The target is the bacterial DNA-binding protein HU: MNKAEIITAIADELMLTKRSVEEIINLFCDTVIETLAKGEEVKLTGFGTFQTRERKERRGVSPQTGAEIVIPSGRTIVFKPSKLLKEKVQ

The starting design is a 93-residue minibinder: SDLFESIFFIIKFLRRLRKAEKRGKLSKKTVKKINKVMLKIVISSKEFKAFFGEEGKEEFLEFVEKVLKKDLTDEEVKKELRKFFKKMKKKAQ

The predicted pose of the binder on its target:
Amino acid sequence: MNKAEIITAIADELMLTKRSVEEIINLFCDTVIETLAKGEEVKLTGFGTFQTRERKERRGVSPQTGAEIVIPSGRTIVFKPSKLLKEKVQ
Amino acid sequence: SDLFESIFFIIKFLRRLRKAEKRGKLSKKTVKKINKVMLKIVISSKEFKAFFGEEGKEEFLEFVEKVLKKDLTDEEVKKELRKFFKKMKKKAQ
Repeated sequence: MNKAEIITAIADELMLTKRSVEEIINLFCDTVIETLAKGEEVKLTGFGTFQTRERKERRGVSPQTGAEIVIPSGRTIVFKPSKLLKEKVQ
Repeated sequence: SDLFESIFFIIKFLRRLRKAEKRGKLSKKTVKKINKVMLKIVISSKEFKAFFGEEGKEEFLEFVEKVLKKDLTDEEVKKELRKFFKKMKKKAQ
């Protein structure tokens, strides 16, 4: 099921235009993105939690040169399903 | 707490819906419908009922409407939400 199919299903269910539903979905996604970018979690009751996890700066070896390099810190995005989501998917 | 963070996220999203309405991208009718759906999800949750009870439902809805009408930053919204949670916690004691 792709984005366009999801938009159509929601538009039909709520009797809204596809354009309005697309706008709503984009605003929701942008809210998630901006929240995570600030280092905050997104908790969706009954579904799960989106969070960031920091990877600390460390030293490594360049695969190109063999020289010691600094691997900069970064963030990854992790999704932790709720208990309810896990139960329903089993 | 999980409930606080869930409500804070929902309020941020609802504020963006209101901005889209003011910019003419969404009708007032559409925004009202989505607000109702999103708030109903929060109110129906076990976490909400455990903290606010059935009695806290109307006060929560009034709080959300008040915050949505104001031009607040995300940090100001979070501060107002903390005050609201403290108020409701005292009433539950």

All structures and binding changes here are a computational model's predictions, not experimental observations.

The binder's first helix lies across the target, with Phe9 and Phe13 against a largely hydrophobic patch around target Phe28. Binder Asp2, Lys12, Arg16 and Asp74 form salt bridges with target Lys43, Glu40, Glu34 and Lys38, respectively. The binder's second helix and the preceding loop cover the target's Leu14 to Ile24 region. Mutations always refer to the binder.

## Mutant 1: F9Y/L17I/L26I

Phe9 nestles among target Phe28, Thr31, Val32, Val42 and Leu44, Leu17 touches target Ile24, and Leu26 meets target Ser20, Glu23 and Ile24. This variant's predicted affinity sinks far below the starting design's. No reliable binding arrangement emerges. Burying a hydroxyl may be costly, but either isoleucine could also contribute.

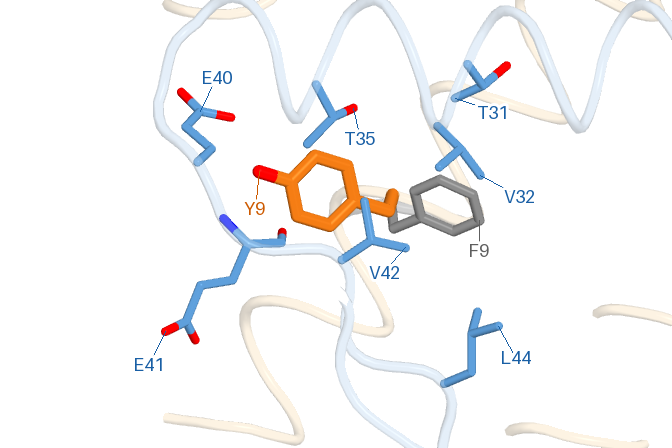
F9Y overlaid on the earlier pose near target Thr31, Val32, Val42 and Leu44, with the old side chain gray, the new one orange and target residues blue. The close-ups each come from a single predicted structure, whose polar contacts are dashed; the text follows the consensus of the predictions, so the two can differ.

## Mutant 2: I34L

Ile34, in the second helix, rests against target Ile24. Changing it to leucine is predicted to loosen the binder's grip. The placement becomes uncertain. Since the two side chains are isomers, branching shape may matter here.

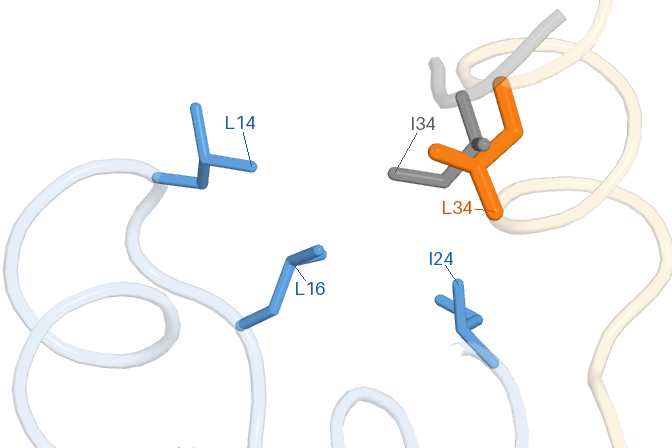
I34L beside target Leu14, Leu16 and Ile24.

## Mutant 3: E47D

Glu47, in the third helix, only grazes target Thr45. With E47D, predicted binding holds. The shorter aspartate makes no lasting contact, suggesting that the original contributes little.

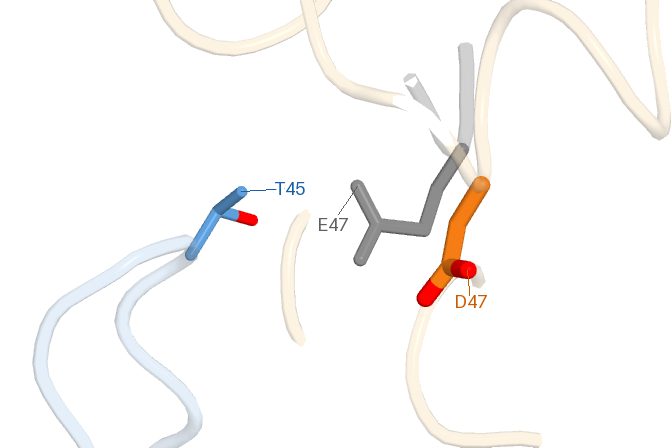
E47D near target Thr45.

## Mutant 4: M38F

Met38, in the second helix, has no persistent partner on the target. The M38F variant's affinity probably rises above the starting design's, making it the running best. Phe38 reaches target Phe28, and its rigid ring likely extends the hydrophobic interface where flexible methionine does not.

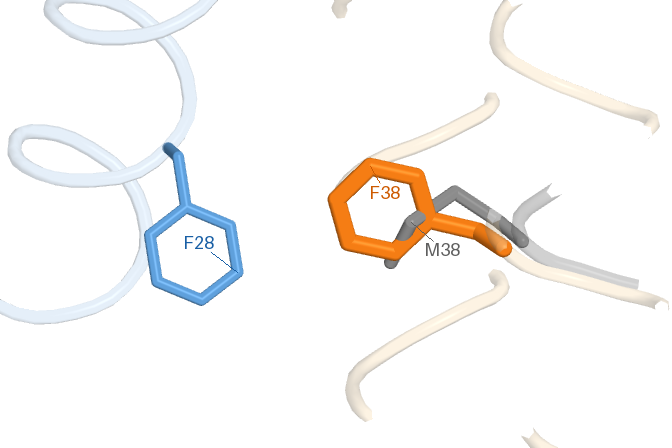
M38F beside target Phe28.

## Mutant 5: R16I

Arg16, in the first helix, lies against target Thr31 and pairs with target Glu34. Isoleucine here loosens the modelled grip. Ile16 touches target Leu27 and Thr31, but the salt bridge disappears. Binder Lys12 gains target Thr31 while nearing the like-charged Lys38, and binder Leu17 loses target Ile24. The new packing apparently cannot repay these costs.

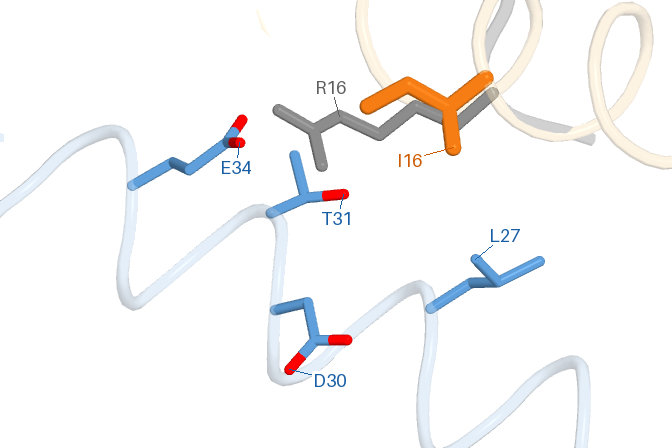
R16I among target Leu27, Asp30, Thr31 and Glu34.

## Mutant 6: D2S/E5D/F9Y/E47N

Asp2 pairs with target Lys43, which Glu5 brushes. Phe9 fills the hydrophobic patch, and Glu47 skims target Thr45. Predicted binding worsens sharply, and no dependable complex is found. Tyr9 is a recurring suspect, though removing Asp2's charge could also hurt.

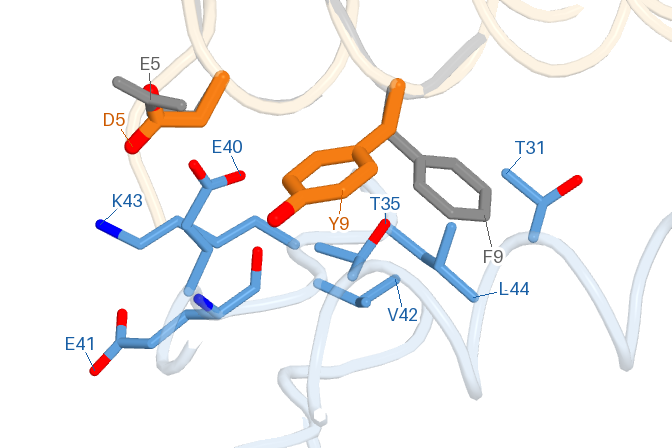
F9Y and E5D overlaid on the earlier pose near target Thr31, Val42, Lys43 and Leu44.

## Mutant 7: R16K/K25R/D74E

Arg16 contacts target Thr31 and Glu34, loop residue Lys25 leans on target Glu23, and Asp74 in the fifth helix pairs with target Lys38. This variant's affinity probably exceeds the running best's, and all three mutations are kept.

Lys16 retains both partners and adds target Asp30, while Arg25 gains a salt bridge to target Glu23. Glu74 still pairs with target Lys38, though it nears the like-charged Glu40. Binder Phe13 also gains target Thr31. Better charge pairing is plausible, but no mutation is isolated.

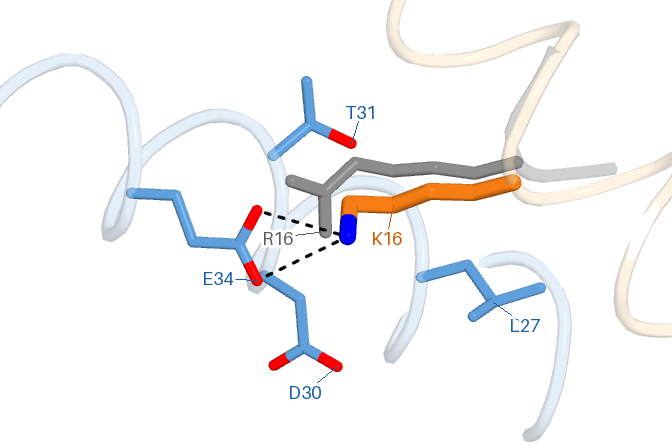
R16K among target Leu27, Asp30, Thr31 and Glu34.

## Mutant 8: S6A

Ser6, in the first helix, hydrogen-bonds to target Thr45 and the backbone of target Lys43. Alanine leaves the predicted grip about as it was, and is not adopted. Ala6 and binder Glu5 now rest against target Lys43, perhaps offsetting the lost hydrogen bonds.

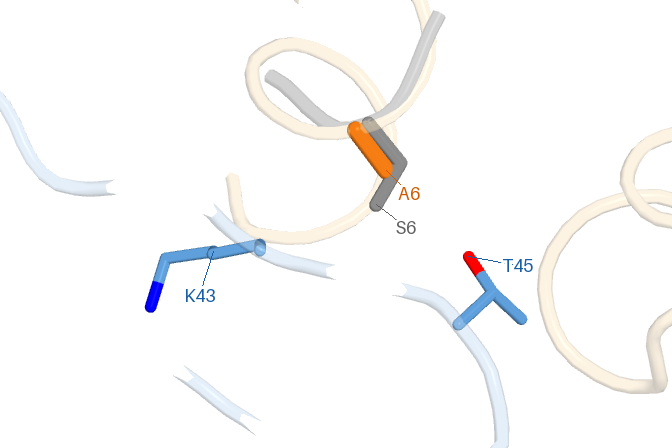
S6A beside target Lys43 and Thr45.

## Mutant 9: E74L

Glu74 sits between an attractive target Lys38 and a repulsive target Glu40. With E74L, computed binding holds, and the running best stands. Leu74 only brushes target Lys38. Losing attraction and repulsion together may roughly cancel.

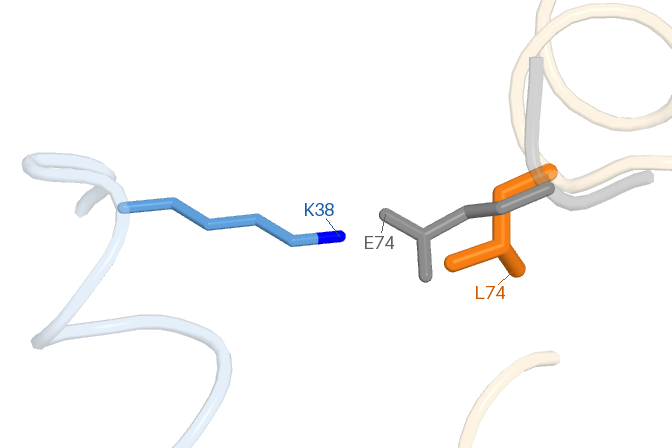
E74L near target Lys38.

## Mutant 10: F9T

Phe9 spans the patch from target Phe28 to Leu44. The F9T variant's predicted affinity falls far below the running best's, with no trustworthy placement. Small, polar threonine probably cannot fill the ring's space, and this time the loss belongs to position 9 alone.

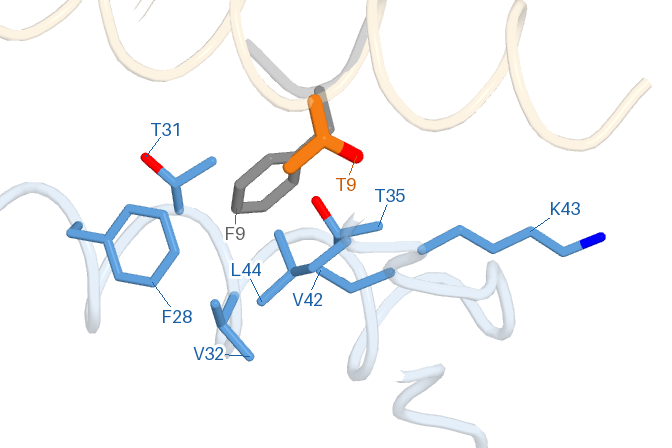
F9T among target Phe28, Thr31, Val32, Val42 and Leu44.

## Mutant 11: L17A

Leu17, in the first helix, touches target Ile24. Trimming it to alanine greatly loosens the predicted grip, and the arrangement becomes uncertain. The loss seems large for so modest a contact, so leucine's bulk may also support the binder's own packing.

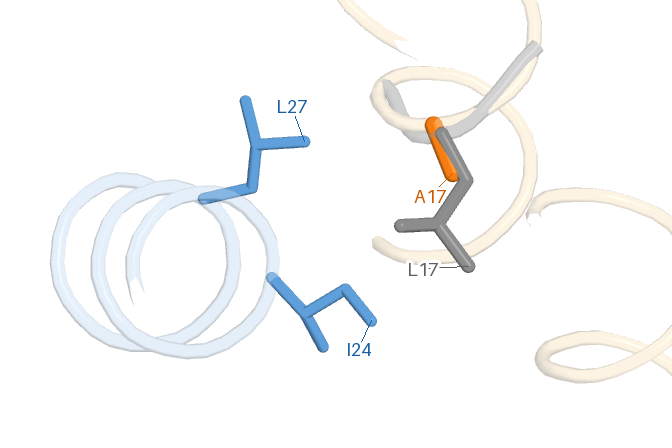
L17A near target Ile24 and Leu27.

## Mutant 12: F9I/F13Y/A20G/E74Q

Phe9 occupies the hydrophobic patch, beside Phe13 on target Leu27, Phe28 and Thr31. Ala20 grazes target Glu23 and Leu27, and Glu74 pairs with target Lys38. Modelled binding worsens greatly, with no convincing complex. Altering both rings may disrupt packing, and glycine can destabilize a helix, but these effects cannot be separated.

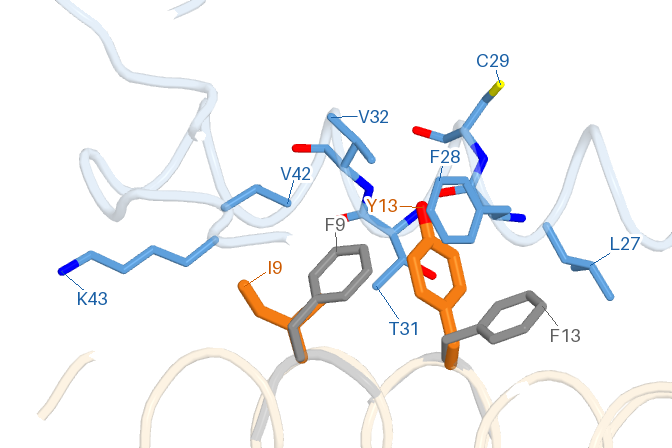
F13Y and F9I overlaid on the earlier pose near target Leu27, Phe28, Thr31 and Val42.

## Mutant 13: D2S/F9M/E74R

Asp2 and Glu74 pair with target Lys43 and Lys38, while Phe9 fills the patch. This variant's affinity probably drops far below the running best's.

Met9 keeps target Phe28, Thr31 and Val42 but misses Val32 and Leu44. Ser2 hydrogen-bonds to target Lys43 in place of the salt bridge. Arg74 pairs with target Glu40 but crowds the like-charged Lys38. Incomplete filling of the patch is a likely contributor, alongside the charge changes.

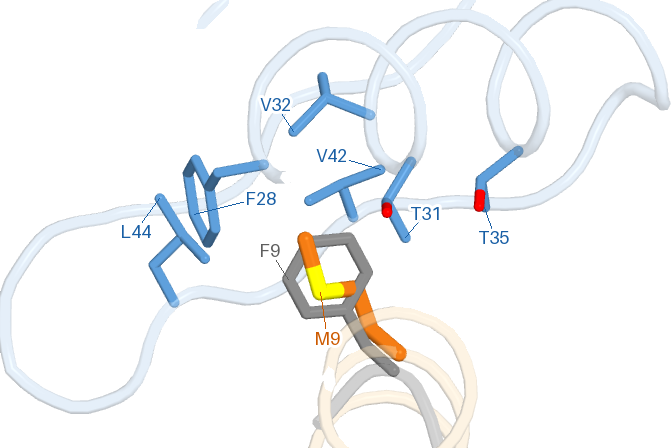
F9M among target Phe28, Thr31, Val32, Val42 and Leu44.

## Mutant 14: L26M

Leu26, in the loop, covers target Ser20, Glu23 and Ile24. Methionine here is predicted to loosen the grip severely. Met26 loses target Ser20, and binder Lys16 loses target Asp30. Leucine's branched shape may seat the loop better, though these small contact changes hardly explain so large a drop.

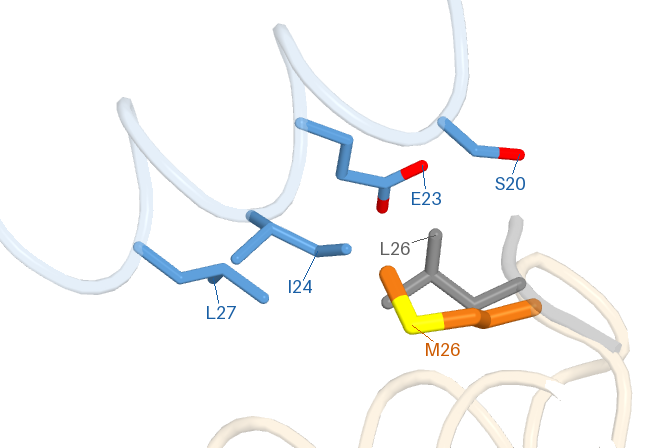
L26M beside target Ser20, Glu23, Ile24 and Leu27.

## Mutant 15: D2N/R25F/T30S/E74Q

Asp2, Arg25 and Glu74 form salt bridges with target Lys43, Glu23 and Lys38, and Thr30 in the second helix touches target Leu16. Predicted binding worsens steeply.

Asn2 still touches target Lys43 and Gln74 hydrogen-bonds to target Lys38, but Phe25 and Ser30 make only glancing contacts. Binder Lys16 again loses target Asp30. Weaker charge pairing and thinner packing probably add up.

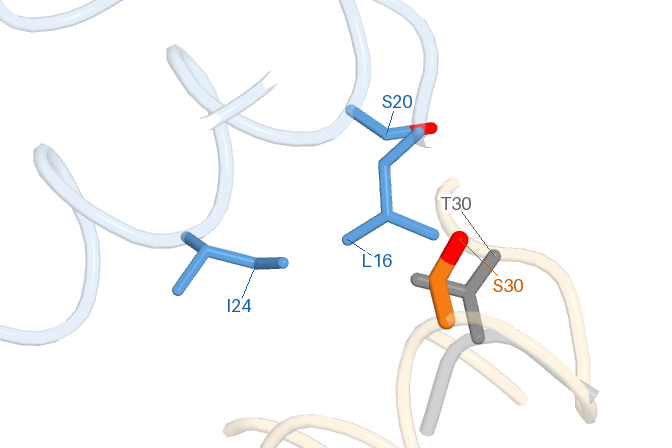
T30S near target Leu16, Ser20 and Ile24.

## Mutant 16: R25K/L26R/I34R

Arg25 pairs with target Glu23, while Leu26 and Ile34 both contact target Ile24. This variant's computed affinity lands far below the running best's, and no clear binding mode emerges. Forcing charged arginines against a hydrophobic surface is a likely cause.

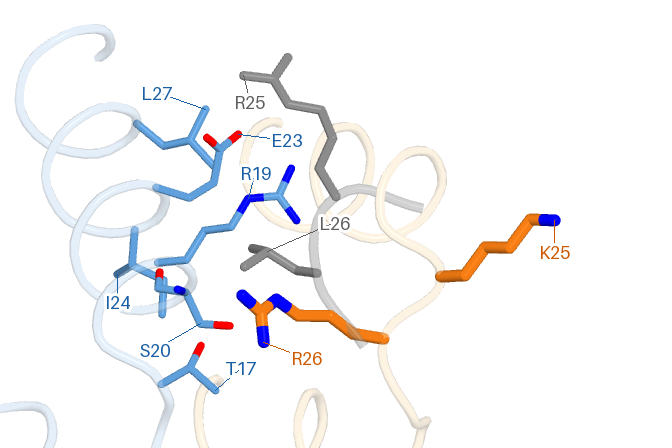
L26R and R25K overlaid on the earlier pose near target Arg19, Ser20, Glu23 and Ile24.

## Mutant 17: L17E

Leu17 lies against target Ile24. Glutamate here loosens the predicted grip, though less than alanine does. Glu17 still reaches target Ile24, while binder Lys16 loses target Asp30. Its length may preserve some packing, but a charge probably suits this spot poorly.

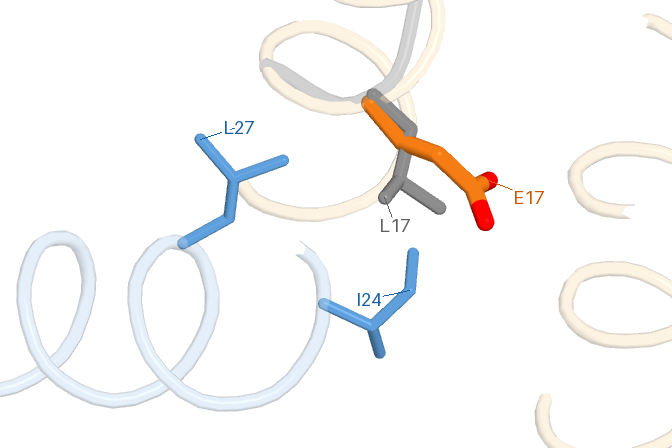
L17E beside target Ile24 and Leu27.

## Mutant 18: V37I

Val37, in the second helix, makes no sustained target contact. With V37I, predicted binding improves, giving a new running best. Ile37 touches target Leu14, its extra carbon apparently closing a hydrophobic gap.

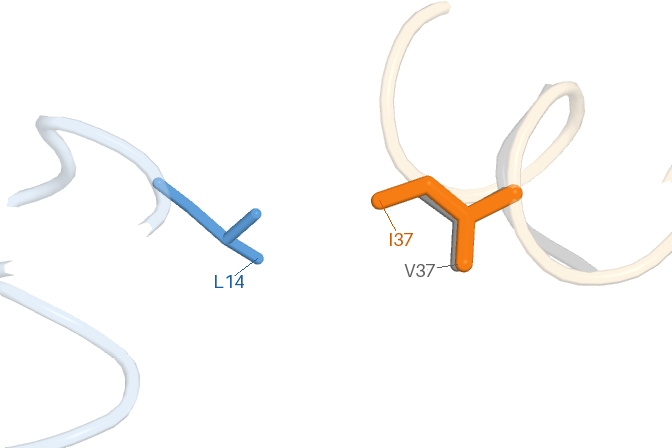
V37I beside target Leu14.

## Mutant 19: E5T/S6A/I34V/K78R

Glu5 touches target Lys43, Ser6 hydrogen-bonds to target Lys43 and Thr45, and Ile34 meets target Ile24. Lys78, in the fifth helix, has no regular target partner. This variant's affinity probably rises above the running best's, and all four mutations are kept.

Thr5 and Ala6 rest against target Lys43, and Val34 retains target Ile24, although binder Leu17 loses it. Arg78 forms a salt bridge with target Glu40. That pairing may help, and valine preserves the beta branching that leucine lacks, but individual credit remains uncertain.

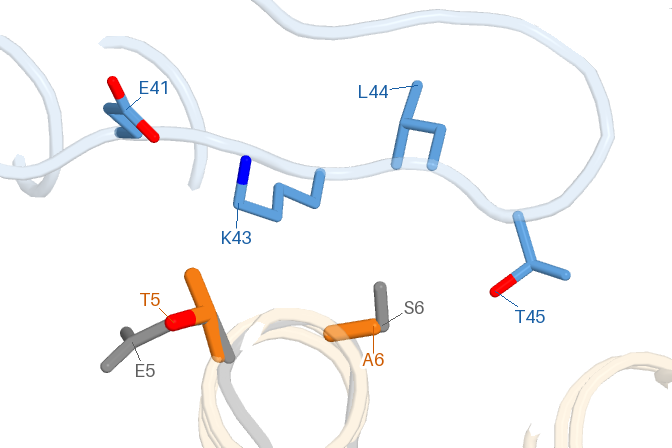
S6A and E5T near target Glu41, Lys43, Leu44 and Thr45.

## What this target wants from a binder

The overall best is mutant 19, carrying E5T/S6A/R16K/K25R/I34V/V37I/M38F/D74E/K78R. It has a confidently modelled interface and is predicted to bind far better than the starting design.

Its sequence is: SDLFTAIFFIIKFLRKLRKAEKRGRLSKKTVKKVNKIFLKIVISSKEFKAFFGEEGKEEFLEFVEKVLKKDLTEEEVRKELRKFFKKMKKKAQ

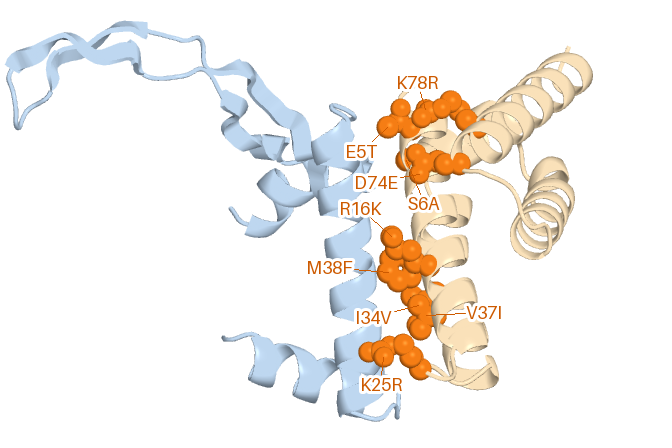
The final complex, with the target pale blue, the binder pale orange and side chains that differ from the start as orange spheres.

The predictions favor a closely fitted hydrophobic centre. Binder Phe9 fills the patch around target Phe28, Val32, Val42 and Leu44, supported by Phe13 and an aromatic ring at 38. They also favor leucine at binder positions 17 and 26, a beta-branched hydrophobic residue at 34 against target Ile24, and isoleucine at 37 to reach target Leu14.

Around the rim, the favored designs pair complementary charges. A positive residue at binder position 16 meets target Glu34, Arg25 meets target Glu23, Lys12 and Arg78 meet target Glu40, and Asp2 meets target Lys43. Only position 16 is tested alone among these. Binder positions 6, 47 and 74 tolerate the single changes tried.

The predictions argue against replacing Phe9, shrinking Leu17 or placing charges against target Ile24. Even conservative hydrophobic swaps, such as L26M and I34L, can weaken predicted binding.